Designing a Minibinder for a GNAT Family N-Acetyltransferase

Loops and short stretches of strand pose an awkward chemical problem: they mix nonpolar side chains with exposed backbone, so a binder must cover the first without stranding the hydrogen-bonding groups of the second. The site studied here, on a GNAT family N-acetyltransferase from Actinomycetes, added a positively charged arginine to that mixture.

Target sequence: MTFLSAARPCQTGTPSLTVTSYGDPEARRLARALHAEQVAVYGFADDPDDTPASHFELPQGLFIVARCDESPEAVGCGGWRLLSPGTAEIKRMYVTQEGRGGGIGRQILEHLESHAVSRGVIRMVLETGVRNDAALALYRRCGYQPCPSYVPGRDSSVNRAMVKRLPWTGC

Starting 82-residue minibinder: PKREIRELLEEVYYAVKDGDRDGAMAAYRRLLEDFPDELASAQIQEDLEALLEAIDAGSAARVRNAIIFLLRDLVGDTDFER

A model of the two together, with the target as the first chain:
Amino acid sequence: MTFLSAARPCQTGTPSLTVTSYGDPEARRLARALHAEQVAVYGFADDPDDTPASHFELPQGLFIVARCDESPEAVGCGGWRLLSPGTAEIKRMYVTQEGRGGGIGRQILEHLESHAVSRGVIRMVLETGVRNDAALALYRRCGYQPCPSYVPGRDSSVNRAMVKRLPWTGC
Amino acid sequence: PKREIRELLEEVYYAVKDGDRDGAMAAYRRLLEDFPDELASAQIQEDLEALLEAIDAGSAARVRNAIIFLLRDLVGDTDFER
């Protein structure tokens, strides 16, 4: 009996991925949800507006949202932006509770990497919280390795920087 | 000099896109020779090194990226804005 309305997590392995402006209401909803989740876990988080929307636009970046058939609203997002001519940064990786368990995070990440490669990117970097075991496991499975912080003033007891050389044949 | 710098950078880009390494390097050297004062800052010199690496890699996409950073940093320089 399903009348209790517990949201079924998205279990399909093939989400629909859509290029979306970071300023779009749907992208902003997901960015705020990520922010709220990070504040709940760490007591603080970067303001979603600290990264200008233009950084996630071609030719300098991309932002995407993910949907699965069981949900009319987006269940995940992520973006990349250039830091230098051959290096890009993954930002705003998030999957909603309803979307977890079906590999949506990996598929968003792989799409972002493939697109960045087509734009001349040979290295991808990211940061995640040291206590975010799910994200750390995802990134390591996808070929990311720890690296020194690339953001001045970052506290390594709170944040972990990781790097992957592109193109990459594993994952 | 903004227009002339942009025109040389476009010449570099299209030369690399066409596989013309010698033409790209000629345009790059002219840029350095013609605009030493405009290109003098340490940040701009780092951007120029990245552009040279992109030319050497033969990657038109990386050349375009390097040009984006170079032009952004030139626009941020008060002398270039004039």

All structures and binding effects described here were computed, and none was measured.

The starting binder met the target mostly through helix 5. Its Asn65, Ala66 and Phe69 gathered around the target's Pro85, joined by Ala50 from helix 4. Binder Ala61 and Arg64 lay near target Arg119, while binder Arg72 hydrogen-bonded to target Gln60. Each mutant was compared with the parent sequence, meaning the best design up to that point. All edits were to the binder.

Mutant 1. Arg62→Tyr and Asn65→Lys, both in helix 5, together brought a large predicted loss, and the parent sequence stayed. Arg62 had rested against the target's Gly120 and Ile122. Asn65 had touched target Leu82 and Pro85 and hydrogen-bonded to the backbone of Pro85 and Arg119. The mutant could not be placed reliably on the target. Lysine may have been unable to reproduce the short amide's hydrogen bonds, but the two edits could not be judged separately.

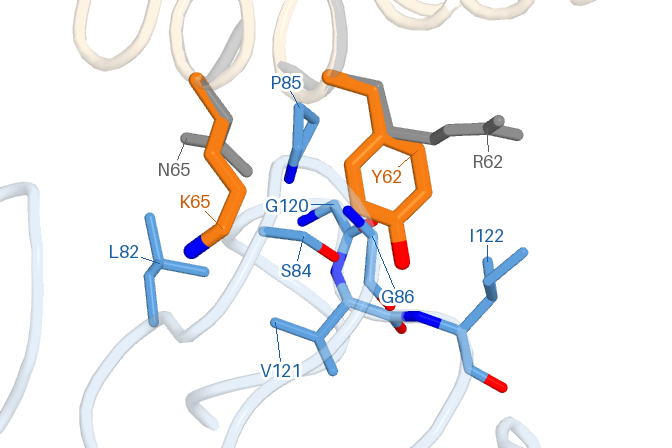
Arg62→Tyr and Asn65→Lys overlaid on the parent's pose near target Leu82, Pro85, Gly120 and Ile122, with old side chains gray, new ones orange and target residues blue. These views use one predicted model apiece and draw its polar contacts as dashes; some don't hold up in repeat predictions, and the text doesn't count them.

Mutant 2. Ile68→Asn, in helix 5, was predicted to impair binding severely and was dropped. The isoleucine had lain against the target's Pro59 and Gln60, and with asparagine no trustworthy complex emerged. At this stage, the binder apparently depended on that nonpolar contact, which a polar amide would replace poorly.

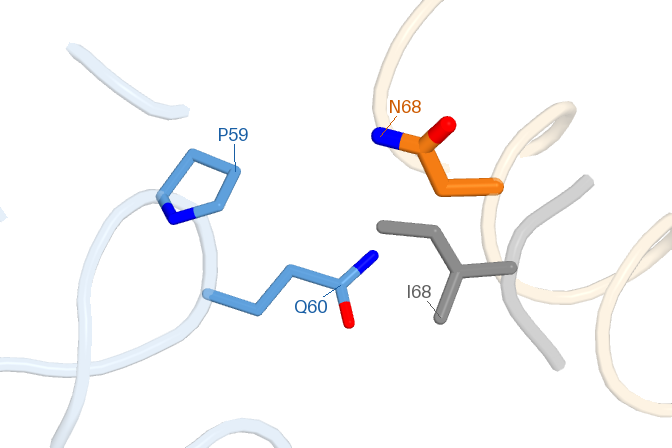
Ile68→Asn beside target Pro59 and Gln60.

Mutant 3. Ala66→Asp, in helix 5, underperformed badly in silico and was discarded. The alanine's methyl group had sat against the target's Pro85, whereas the mutant's binding position was uncertain. A carboxylate pressed against a proline ring would give up water without gaining a polar partner, a likely reason for the loss.

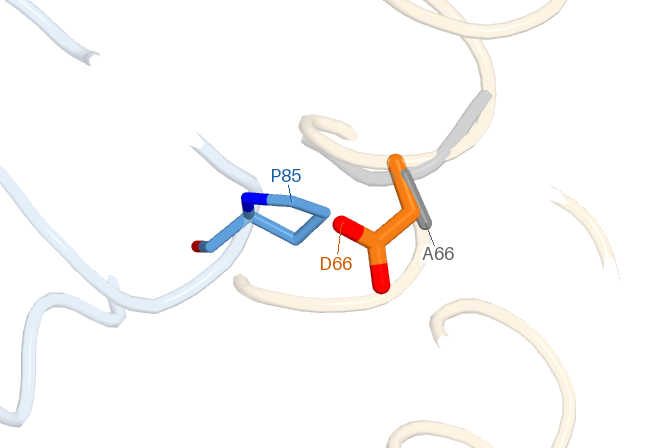
Ala66→Asp overlaid on the parent's pose beside target Pro85.

Mutant 4. Arg64→Lys, in helix 5, left predicted binding essentially unchanged, so the parent sequence was retained. Arg64 had held its positive charge near that of the target's Arg119. Lysine made no lasting contact, while binder Arg62 picked up one with target Gly86. The guanidinium group at position 64 therefore seemed dispensable.

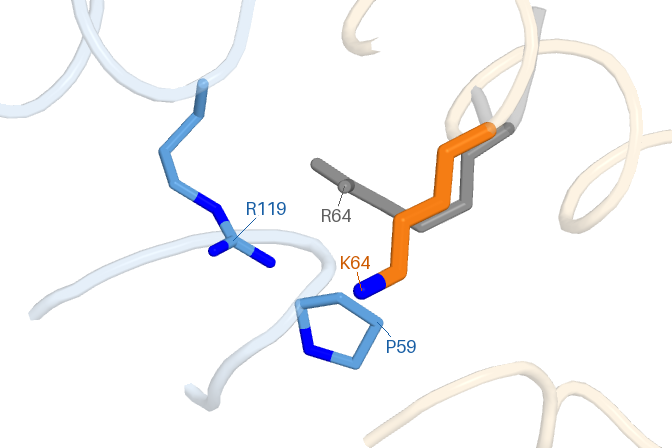
Arg64→Lys near target Pro59 and Arg119.

Mutant 5. With Arg62→Asn came a large predicted loss, and the edit was set aside. From helix 5, arginine had reached the target's Gly120 and Ile122, but the asparagine version found no convincing placement. The shorter side chain probably could not span the gap or offer isoleucine as much surface.

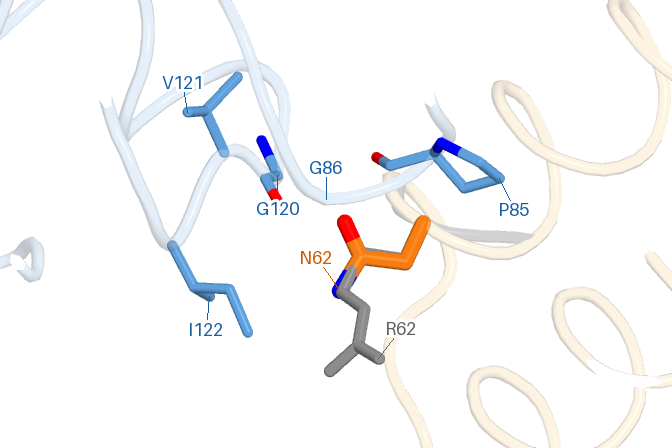
Arg62→Asn overlaid on the parent's pose near target Pro85, Gly86, Gly120 and Ile122.

Mutant 6. Ser59→Asn, in the loop before helix 5, was predicted to improve binding and became part of the parent sequence. Serine had made no persistent contact, whereas asparagine lay against the target's Trp168. Binder Arg62 also gained contacts with target Pro85 and Gly86. The slightly longer, neutral side chain plausibly extended the interface to the tryptophan's indole ring.

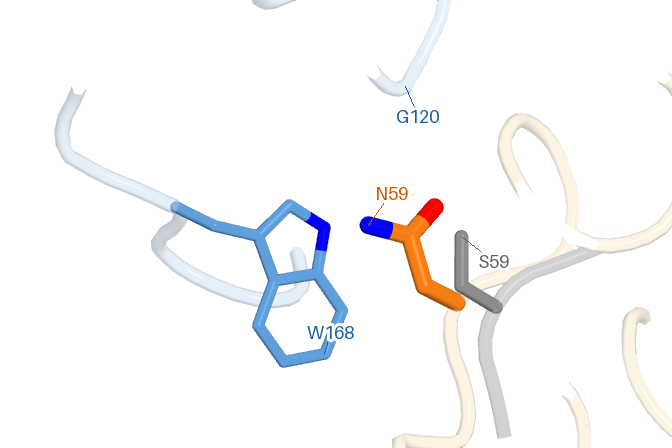
Ser59→Asn near target Gly120 and Trp168.

Mutant 7. Asn59→Asp, at the same loop position, fell far below the new parent sequence in silico, so asparagine stayed. Where Asn59 had touched the target's Trp168, aspartate gave no dependable binding arrangement. The two side chains are almost the same shape, which suggested that the negative charge, or the loss of the amide's hydrogen-bond donor, was responsible.

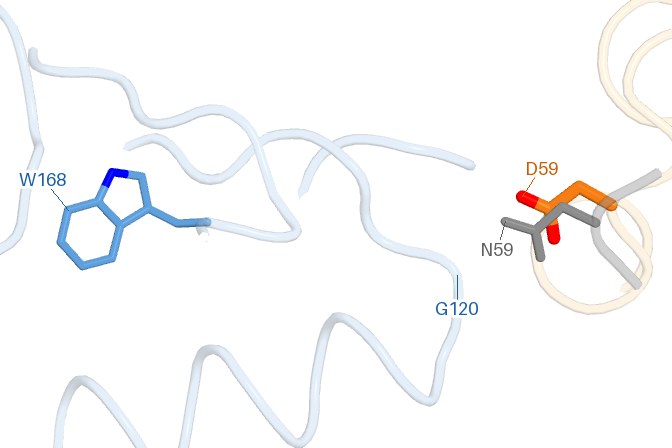
Asn59→Asp near target Gly120 and Trp168.

Mutant 8. Ala66→Gly made no appreciable difference to predicted binding and was not adopted. Removing the methyl group left this helix 5 position only grazing the target's Pro85. Read alongside the aspartate result, this suggested that position 66 mattered less for its own contact than for keeping bulk or charge away from the proline.

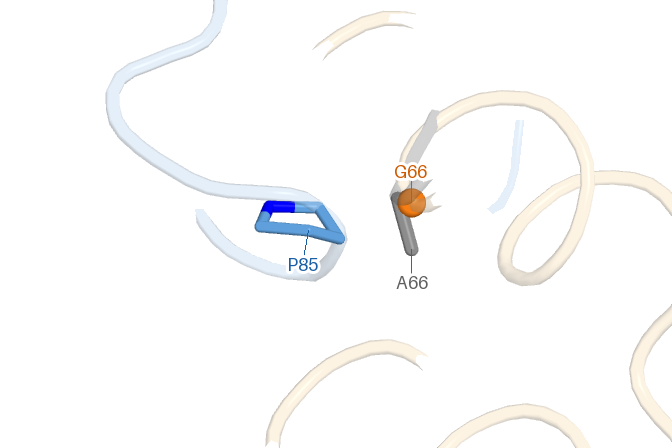
Ala66→Gly beside target Pro85.

Mutant 9. Phe69→Ile, in helix 5, produced a steep predicted loss and was rejected. Phenylalanine had covered the target's Leu82, Leu83, Ser84 and Pro85, and without it the model could not settle on a complex. Hydrophobicity alone was apparently insufficient, perhaps because a compact, branched side chain cannot spread along a strand as a flat ring can.

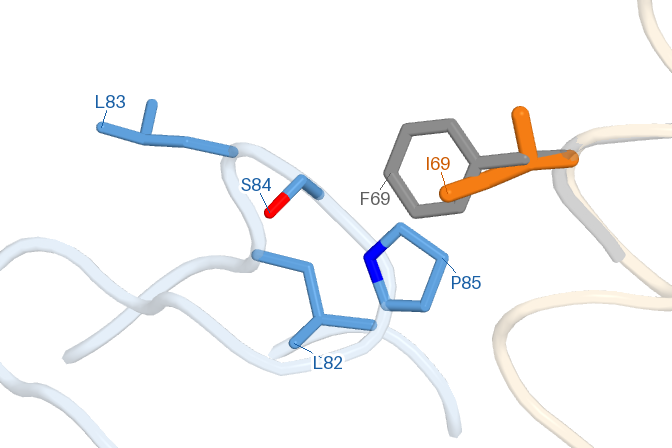
Phe69→Ile overlaid on the parent's pose beside target Leu82, Leu83, Ser84 and Pro85.

Mutant 10. Arg64→Thr was predicted to impair binding sharply, leaving the parent sequence in place. In this parent, Arg64 touched the target's Pro59 while still lying near Arg119. The threonine mutant had no reliable docking position. Since lysine had been tolerated without a lasting contact, lost packing was an incomplete explanation. Threonine's short, β-branched side chain may also have suited helix 5 poorly.

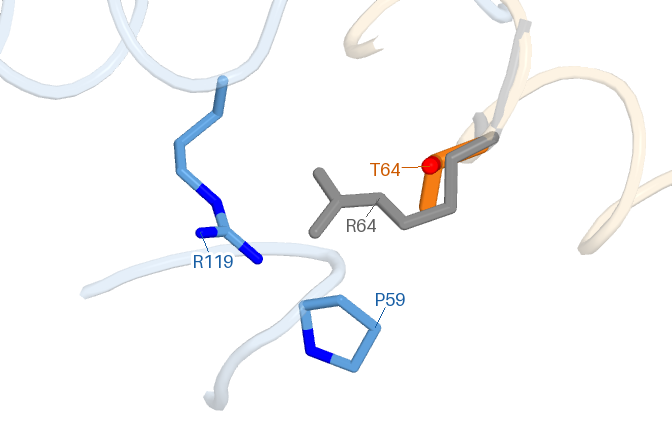
Arg64→Thr overlaid on the parent's pose near target Pro59 and Arg119.

Mutant 11. Ala57→Leu in helix 4, combined with Phe69→His in helix 5, underperformed by a wide margin in silico, and neither was kept. Ala57 had only brushed the target's Trp168, while Phe69 had covered target Leu82 through Pro85. The mutant's placement was unresolved. Histidine's smaller, more polar ring could have been a poor cover for that stretch, though the leucine may have contributed too.

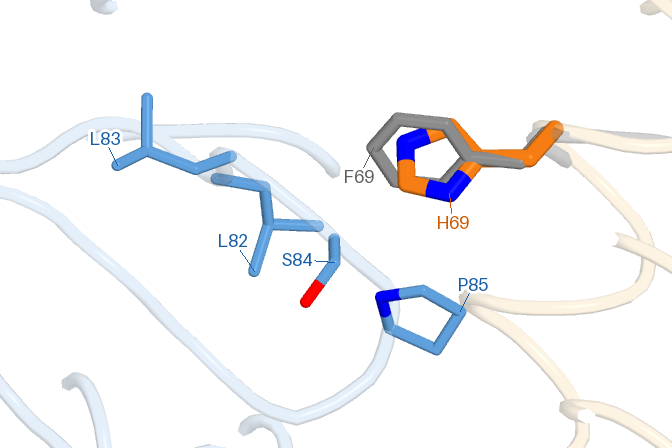
Phe69→His overlaid on the parent's pose beside target Leu82, Leu83, Ser84 and Pro85.

Mutant 12. Arg64→Glu performed about as well as the parent sequence in silico and was not carried forward. Arginine's contact with the target's Pro59 and its like-charge approach to Arg119 gave way to a salt bridge with Arg119. Attractive as that looked, ion pairs at a protein surface compete with water and often yield little. Arginine, lysine and glutamate were all tolerated, suggesting that a long, helix-friendly side chain mattered more than charge.

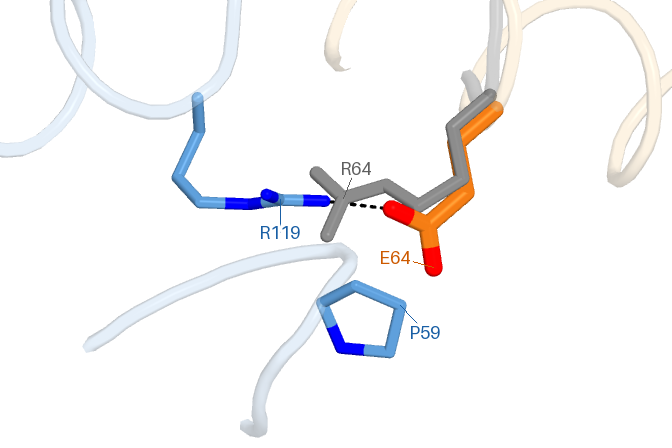
Arg64→Glu near target Pro59 and Arg119.

Mutant 13. Ala57→Leu in helix 4 and Ala61→Glu in helix 5 were jointly predicted to impair binding, and both were dropped. Glu61 preserved alanine's packing against the target's Arg119 and added a salt bridge, and binder Arg72 regained its hydrogen bond to target Gln60. However, Leu57 lost alanine's faint contact with target Trp168, binder Asn59 also left that tryptophan, and binder Ala50 left target Pro85. These losses may have outweighed the new polar contacts, although neither edit could be blamed alone.

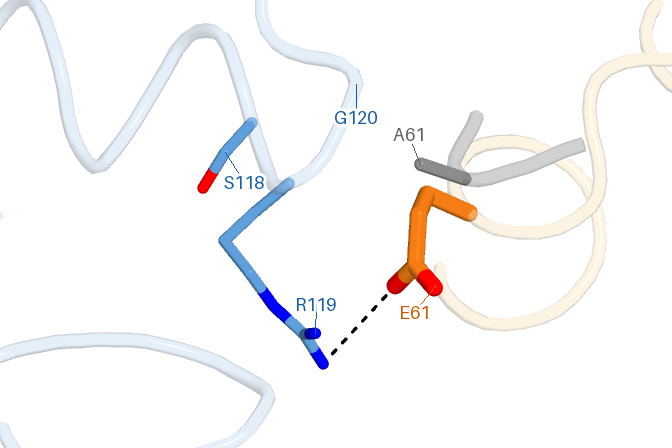
Ala61→Glu near target Ser118, Arg119 and Gly120.

Mutant 14. Ala57→Gln, made alone, gave a predicted loss, so alanine remained. Glutamine did not maintain even alanine's light touch on the target's Trp168. Binder Asn59 again lost that tryptophan, and binder Arg62 lost target Pro85. The Asn59 contact had now vanished with both leucine and glutamine at position 57, suggesting that larger residues in this part of helix 4 disturbed the neighboring loop.

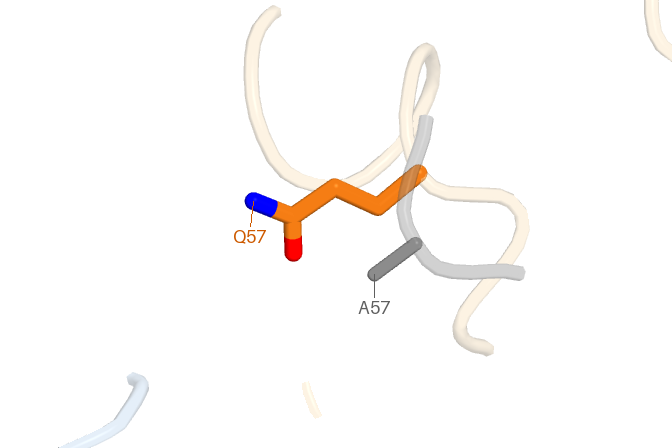
Ala57→Gln, with no target residue close enough to be drawn.

Mutant 15. Asp47→Trp, in helix 4, outperformed the parent sequence in silico and was carried forward. Aspartate had had no stable partner on the target, but tryptophan reached Ser84 and Pro85. Binder Arg62 meanwhile exchanged its contact with target Pro85 for one with Ile122. Aromatic rings pack well against proline, and the broad indole probably helped enclose Pro85 from the helix 4 side.

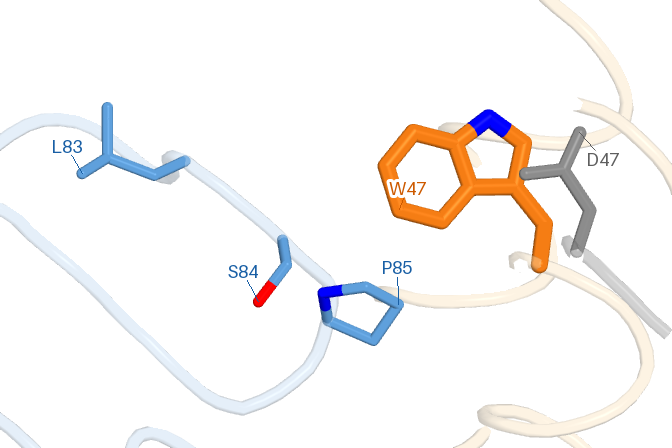
Asp47→Trp beside target Leu83, Ser84 and Pro85.

Mutant 16. Arg62→Tyr and Ile68→Asn, both in helix 5, together delivered a predicted gain and were adopted. Arginine had touched the target's Gly86 and Ile122, and tyrosine kept those contacts while adding Pro85 and Gly120. Asn68 gave up isoleucine's contact with target Pro59 and formed no steady replacement. A flat ring lying across two glycine-containing loops was a plausible source of the gain, but neither edit was tested alone in this parent. Both had appeared earlier in mutants with large predicted losses, Ile68→Asn by itself. Perhaps the added contacts from binder Trp47, Asn59 and Tyr62 had made the isoleucine expendable.

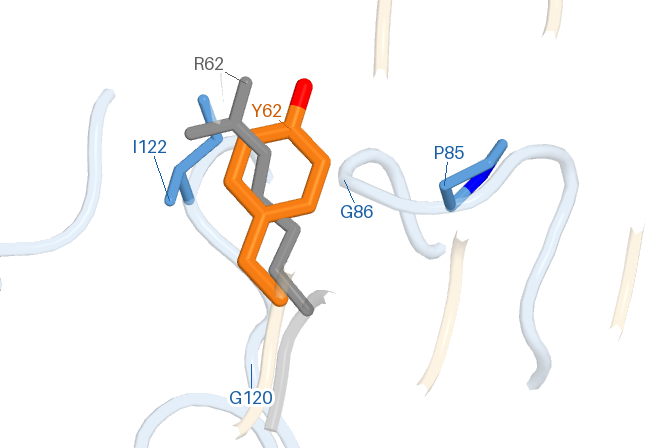
Arg62→Tyr beside target Pro85, Gly86, Gly120 and Ile122.

Mutant 16 was the best design overall, carrying Asp47→Trp, Ser59→Asn, Arg62→Tyr and Ile68→Asn. It far outperformed the starting binder in silico, and its interface was predicted with confidence.

Final sequence: PKREIRELLEEVYYAVKDGDRDGAMAAYRRLLEDFPDELASAQIQEWLEALLEAIDAGNAAYVRNAINFLLRDLVGDTDFER

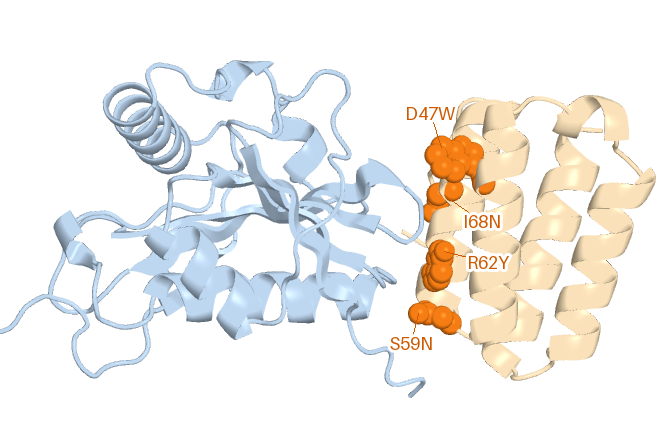
The whole final complex, with the target pale blue, the binder pale orange and side chains that differ from the start shown as orange spheres.

Taken together, the predictions favored a binder that surrounded the target's Pro85 with aromatic rings and small side chains. Binder Phe69 covered target Leu82 through Pro85, Trp47 met Ser84 and Pro85, and Tyr62 linked Pro85 and Gly86 to Gly120 and Ile122. Binder Ala50 and Ala66 also touched the proline, with glycine tolerated at position 66.

The favored polar contacts came largely from neutral amides. In the final model, binder Asn65 hydrogen-bonded to the target backbone at Pro85 and Arg119, and Asn59 both packed against and hydrogen-bonded to target Trp168. Binder Ala61 rested on target Arg119, and Arg64 hydrogen-bonded to its backbone, although position 64 had earlier accepted long side chains of either charge.

The predictions argued against aspartate at binder positions 59 and 66, a short side chain at 62, threonine at 64, enlarging Ala57 and giving up Phe69. Salt bridges to target Arg119 brought no evident predicted benefit, and giving up binder Ile68 was tolerated only once the packing elsewhere had grown.